The target is an Alteromonadaceae protein containing a LigA subunit domain of the extradiol ring-cleavage dioxygenase LigAB. The site, addressed here by an antibody Fv, spans the target's N-terminus and the helices and loops that follow.

Target: MNDLLVKFLIAMDKDEKLKQQYVSDPKGTAEAFGLSDEDVQICAKNDVAAIKNRCEAEGADNLEISHSK

Starting Fv: VH: QITLKESGPTLVKPTQTLTLTCTFSGFSLSTRGIMLSWIRQPPGKALEWLASIRGSDRKFYNPSLKSRLTVTKDTSKNQVVLTMTNMDPVDTATYYCARIFSFRFDYWGQGTLVTVSS VL: DIQMTQSPSSLSTSVGDRVTITCRASQDGVYYVAWYQQKPGKAPKLLIYDNSYLQSGVASRFSGSGSGTDFTFTISSLQPEDVATYFCQQQYMGTVTFGQGTKLEIK

Computed backbone of the complex, before any changes:
Amino acid sequence: MNDLLVKFLIAMDKDEKLKQQYVSDPKGTAEAFGLSDEDVQICAKNDVAAIKNRCEAEGADNLEISHSK
Amino acid sequence: QITLKESGPTLVKPTQTLTLTCTFSGFSLSTRGIMLSWIRQPPGKALEWLASIRGSDRKFYNPSLKSRLTVTKDTSKNQVVLTMTNMDPVDTATYYCARIFSFRFDYWGQGTLVTVSS
Amino acid sequence: DIQMTQSPSSLSTSVGDRVTITCRASQDGVYYVAWYQQKPGKAPKLLIYDNSYLQSGVASRFSGSGSGTDFTFTISSLQPEDVATYFCQQQYMGTVTFGQGTKLEIK
């Protein structure tokens, strides 16, 4: 798995604490994880099409950004 | 073929500033998930990460050494430069340039031994 | 900073033995651990990435596992050429830390 955005989504799917941190501070959490500025914006905009394409390119299941509350 | 090579002085006197250059080829710093990093290793001791830089020019420094470190890049020359101020004999180490790709160091330079001595 | 505490610091065992080395993270936030082999006078060589994935060209006797704060590196059957120092590594918020290393010898 080489794509950091996909790694971030997988980490959030596996780690409820990280997911909660993301929900409370989306940009800060994504930046801290190591996402590029482009990928931070993909997350912040909830760009579902971009996320789907990135996951498919890595052979991963389609993952969604948590929106909570 | 991906290569990295460190160049610079091998002997530095205490209080001097060390400048090391990493020349790399076979990849672009603009690729997602890539950073170029400096790591050092005193003889017989553990690896110590110093600094990383992205193609976007975002920089990361070891907090215990941050006041002494500057990392810069010249993308037109495929070079990354480390500057470390106020060198001391305890800074004697092999200095490595290495590529981070997606949370791992997959390529390393051969390293260069820098001795700090009067 | 997240510290990686590696155990044991040294190990002497026999050809054919199973070797286990562990790294423990000082806090949560470690998601992807890499393991390296380093021989004297050489740069480290990547063996395992993303906790359990074998780097291309690396022998299948090397493996990794773990999640959370506890990570394990295993050599299923020690070979003479595996005499080296082994390190774990993590990255958190752009900061990289290595375990202190495990020196592996054959008795």

Numbering is sequential along each chain, and each mutant is compared with the template, the best design so far. All structures and binding effects are computed, not measured.

## Light-chain Gly94Pro

There is reason to expect that changing light-chain glycine 94 to proline makes binding neither stronger nor weaker. Either residue in this CDR-L3 position only grazes target Ala32, and glycine stays.

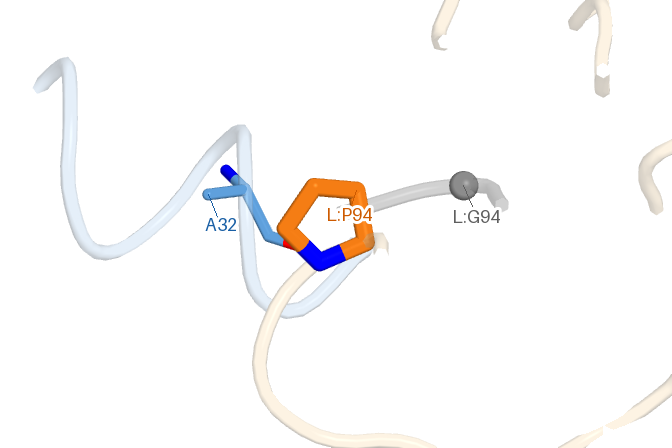
Light-chain glycine 94 to proline beside target Ala32, with the old residue gray, the new orange and the target blue. In every panel, a dashed line is a polar contact in that particular model; the text counts only contacts that most of the models share.

## Heavy-chain Ser102Trp

Set against the template, the heavy-chain serine 102 to tryptophan mutant has far inferior predicted binding. This CDR-H3 serine nestles against target Asn2, hydrogen-bonding to its backbone and to target Lys7. Tryptophan yields no reliable model of the complex, probably because its ring cannot fit.

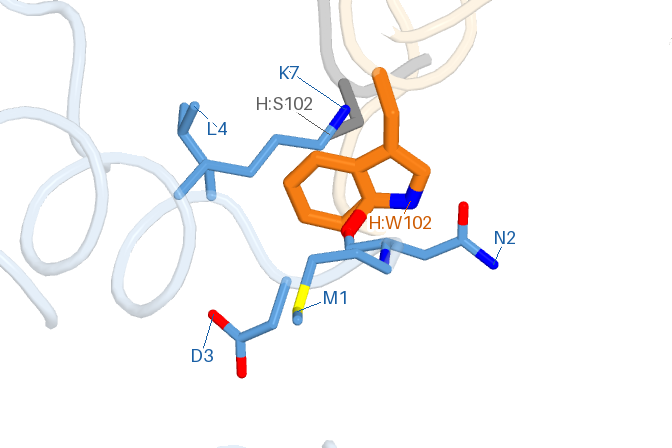
Heavy-chain serine 102 to tryptophan, with target Asn2, Leu4 and Lys7.

## Heavy-chain Ser102Met

Upon substitution of heavy-chain serine 102 to methionine, the complex is predicted to form far less readily. The Fv cannot be placed with confidence. Although flexible, methionine is longer than serine and lacks its hydrogen-bonding hydroxyl.

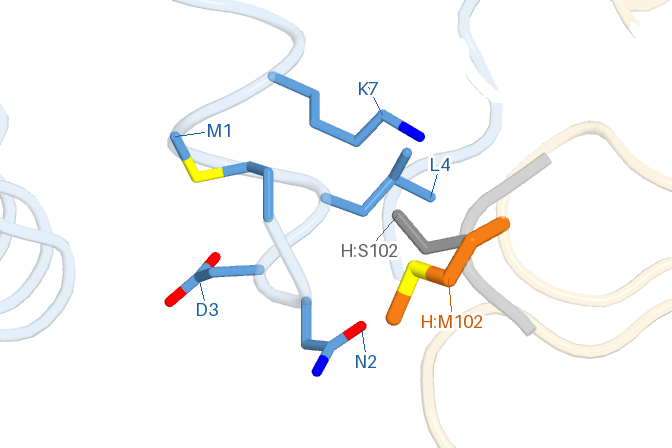
Heavy-chain serine 102 to methionine, with target Asn2, Leu4 and Lys7.

## Heavy-chain Phe103Leu

The heavy-chain phenylalanine 103 to leucine mutant is one to keep: predicted to bind better, it becomes the template. In CDR-H3, phenylalanine touches target Leu4, Lys7 and Phe33, whereas leucine here retains only Leu4. Heavy-chain Arg104 gains a hydrogen bond to the backbone of target Met1, suggesting that a smaller hydrophobic side chain lets the loop settle better.

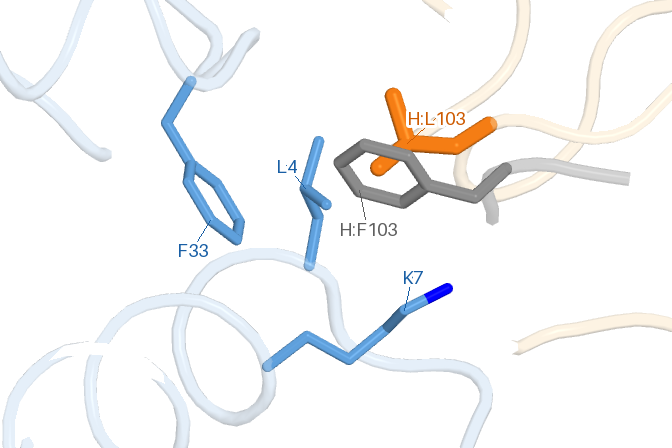
Heavy-chain phenylalanine 103 to leucine, with target Leu4, Lys7 and Phe33.

## Light-chain Asp28Asn

After substitution of light-chain aspartate 28 to asparagine, the Fv is expected to gain affinity, and the change is carried forward. The CDR-L1 aspartate only brushes target Lys17, and asparagine makes no lasting contact.

Elsewhere, heavy-chain Arg58 gains a salt bridge to target Glu31, heavy-chain Phe60 meets target Ala32, and light-chain Met93 meets target Thr29, while light-chain Tyr32 leaves target Phe33. The Fv may sit differently, but local contacts do not explain why.

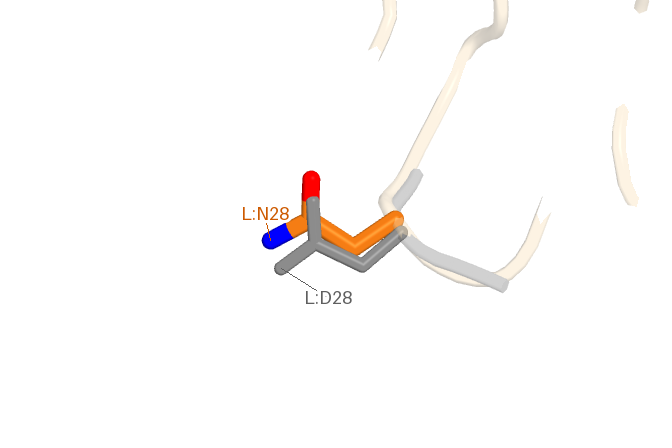
Light-chain aspartate 28 to asparagine, with the old Fv superimposed on the new pose.

## Heavy-chain Ser102Tyr

For the Fv carrying heavy-chain serine 102 to tyrosine, modelled association is strongly disfavored relative to the template. No dependable bound arrangement emerges. Tyrosine has a hydroxyl, but presumably holds it too far out to reproduce serine's bonds to target Asn2 and Lys7.

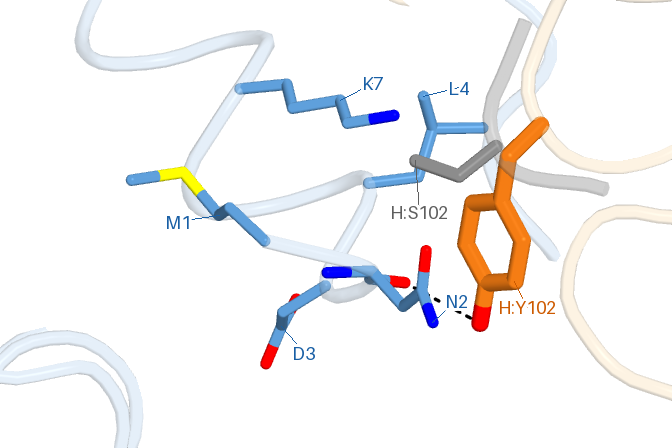
Heavy-chain serine 102 to tyrosine, with target Asn2, Leu4 and Lys7.

## Heavy-chain Arg104Ala

There is reason to expect that changing heavy-chain arginine 104 to alanine makes binding much weaker. The CDR-H3 arginine hydrogen-bonds to target Asn2, while alanine has no stable partner. Heavy-chain Phe101 also loses target Asn2, and heavy-chain Arg54 loses target Gly34. Despite lying near the positive target Lys7, arginine appears to steady the interface in a way that new light-chain contacts cannot replace.

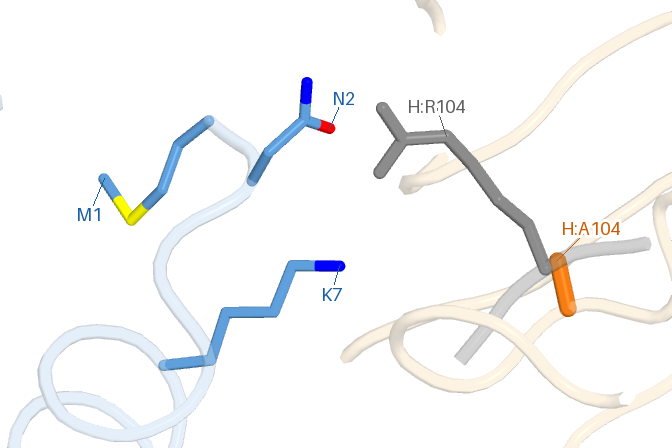
Heavy-chain arginine 104 to alanine, with target Met1, Asn2 and Lys7.

## Heavy-chain Leu103Val

Set against the template, the heavy-chain leucine 103 to valine mutant has inferior computed binding. Leucine in the current template rests against target Leu4 and Phe33; valine touches target Lys7 instead. Heavy-chain Ser102 also loses hydrogen bonds to target Asn2 and Lys7, so the shorter, beta-branched side chain may disturb its neighbor.

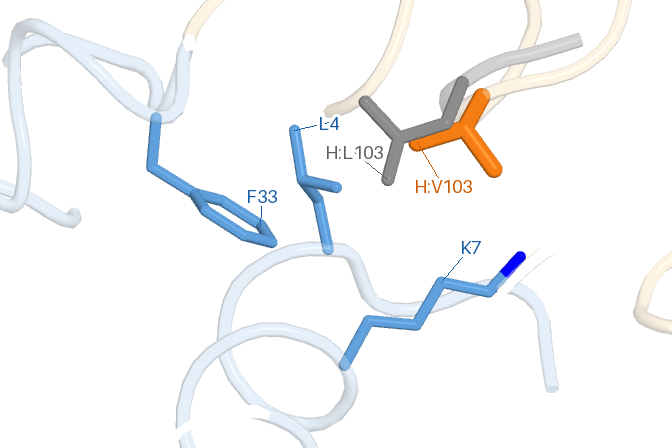
Heavy-chain leucine 103 to valine, with target Leu4, Lys7 and Phe33.

## Heavy-chain Ser102Leu

Upon substitution of heavy-chain serine 102 to leucine, the complex is expected to form much less readily. Again no trustworthy pose results. Every replacement tried here is larger than serine, consistent with a tight polar niche beside target Asn2 and Lys7.

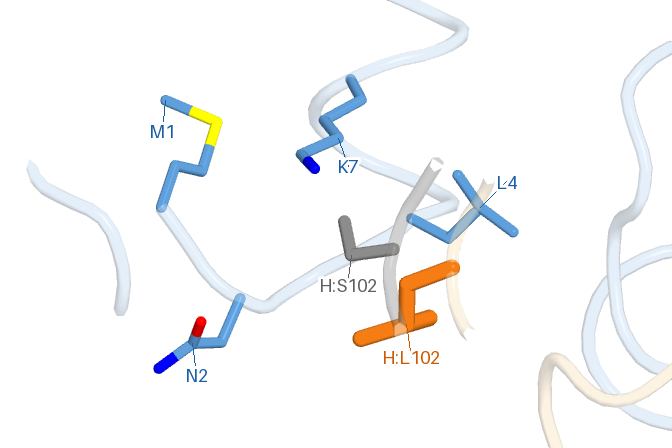
Heavy-chain serine 102 to leucine, with target Asn2, Leu4 and Lys7.

## Heavy-chain Arg54Gln

The heavy-chain arginine 54 to glutamine mutant is kept as the new template, with far better predicted binding. The CDR-H2 arginine hydrogen-bonds to the target backbone at Gly34, and glutamine reaches it at both Gly34 and Leu35. Heavy-chain Met35 now touches target Gly34, and light-chain Met93 adds target Leu18 and Phe33. A shorter, neutral amide, able to donate and accept hydrogen bonds, plausibly permits a closer fit.

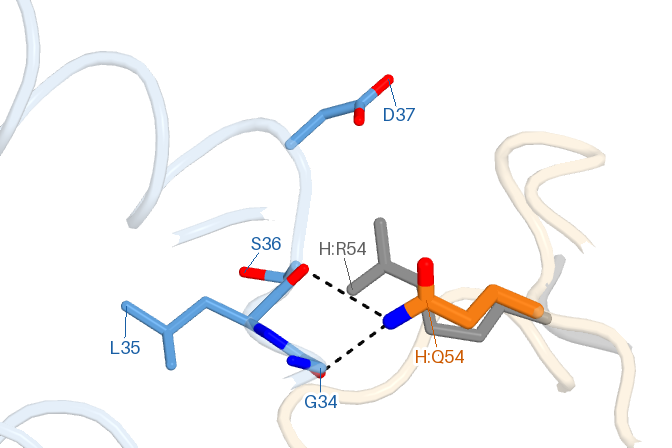
Heavy-chain arginine 54 to glutamine, with target Gly34 through Asp37.

## Heavy-chain Gly33Phe

After substitution of heavy-chain glycine 33 to phenylalanine, predicted affinity matches that of the template, which stays. The CDR-H1 glycine scarcely reaches target Leu4, whereas the ring covers target Asn2, Asp3 and Leu4. Losses may offset this gain: heavy-chain Arg32 gives up a salt bridge to target Asp39, and heavy-chain Leu103 leaves target Phe33.

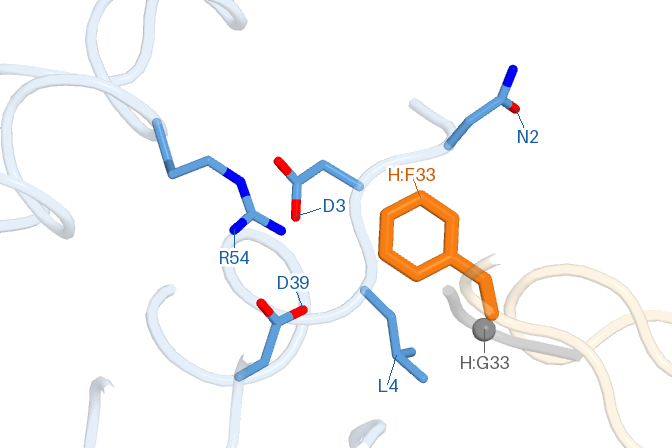
Heavy-chain glycine 33 to phenylalanine, with target Asn2, Asp3, Leu4 and Asp39.

## Heavy-chain Phe101Tyr

For the Fv carrying heavy-chain phenylalanine 101 to tyrosine, computed association is on par with the template. Either ring in this CDR-H3 position lies against target Asn2. The hydroxyl adds no bond, and heavy-chain Arg104 loses its bond to the backbone of target Met1. Phenylalanine stays.

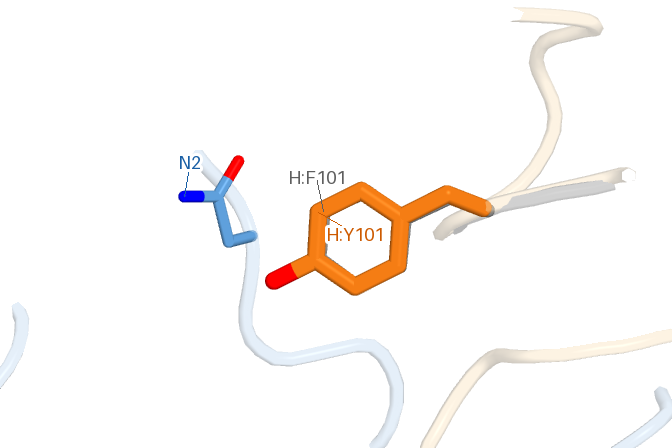
Heavy-chain phenylalanine 101 to tyrosine, with target Asn2.

## Heavy-chain Arg32Asn

There is reason to expect that changing heavy-chain arginine 32 to asparagine leaves binding about the same. The CDR-H1 arginine forms salt bridges with target Glu38 and Asp39 but lies against the positive target Arg54. Asparagine hydrogen-bonds to target Ser36 instead, perhaps shedding attraction and repulsion together. Arginine is retained.

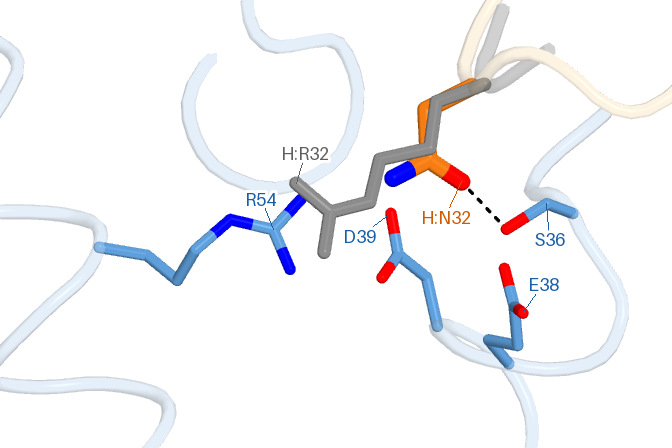
Heavy-chain arginine 32 to asparagine, with target Ser36, Glu38, Asp39 and Arg54.

## Heavy-chain Ser56Asn

Set against the template, the heavy-chain serine 56 to asparagine mutant is indistinguishable in predicted binding. The CDR-H2 serine skims target Asp37, while asparagine lies against it and forms a hydrogen bond. Heavy-chain Gln54, however, loses its bond to the backbone of target Leu35, possibly cancelling the benefit. Serine stays.

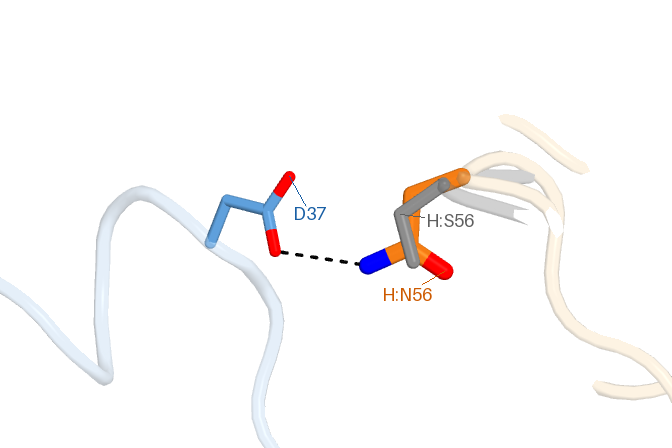
Heavy-chain serine 56 to asparagine, with target Asp37.

## Heavy-chain Met35Leu

Upon substitution of heavy-chain methionine 35 to leucine, the complex is predicted to form about as readily. The CDR-H1 methionine rests on target Gly34 and leucine hardly reaches it, so this contact seems to contribute little. The template is unchanged.

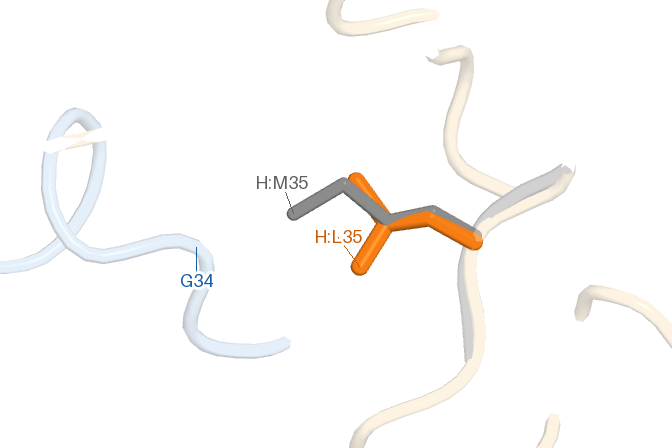
Heavy-chain methionine 35 to leucine, with target Gly34.

## The resulting Fv

The best design combines heavy-chain Leu103 and Gln54 with light-chain Asn28, and is predicted to bind far better than the starting Fv.

Final Fv: VH: QITLKESGPTLVKPTQTLTLTCTFSGFSLSTRGIMLSWIRQPPGKALEWLASIQGSDRKFYNPSLKSRLTVTKDTSKNQVVLTMTNMDPVDTATYYCARIFSLRFDYWGQGTLVTVSS VL: DIQMTQSPSSLSTSVGDRVTITCRASQNGVYYVAWYQQKPGKAPKLLIYDNSYLQSGVASRFSGSGSGTDFTFTISSLQPEDVATYFCQQQYMGTVTFGQGTKLEIK

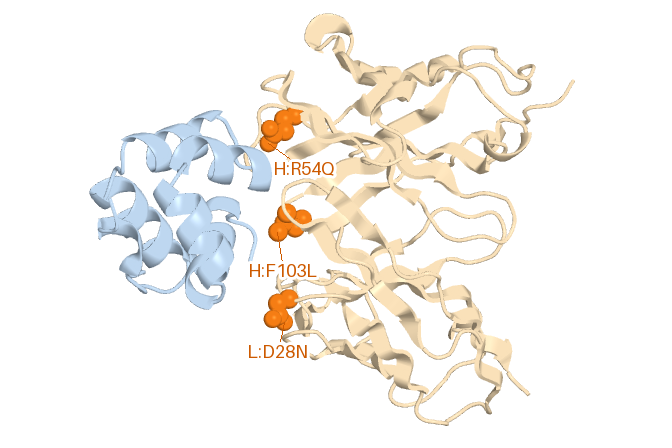
The final complex, with the target pale blue, the Fv pale orange and the substituted side chains as orange spheres.

At the target's N-terminus, the predictions favor a small hydrogen-bonding serine at heavy-chain 102, a medium-sized hydrophobic leucine at 103 and a long hydrogen-bonding arginine at 104. Against the backbone of target Gly34 and Leu35, they prefer glutamine to arginine at heavy-chain 54. They also favor neutral asparagine at light-chain 28, for reasons that remain unclear.

Several untested residues support the modelled interface. Light-chain Asp50 and Tyr32 hold target Lys7, light-chain Tyr31 bonds to target Asp15, light-chain Met93 covers target Leu18 and Phe33, and heavy-chain Arg58 pairs with target Glu31 and Asp37.

In the heavy chain, the predictions argue against bulk at 102, valine at 103 and truncation to alanine at 104. They give no reason to add contacts at 33 or 56 when neighboring contacts are lost in exchange.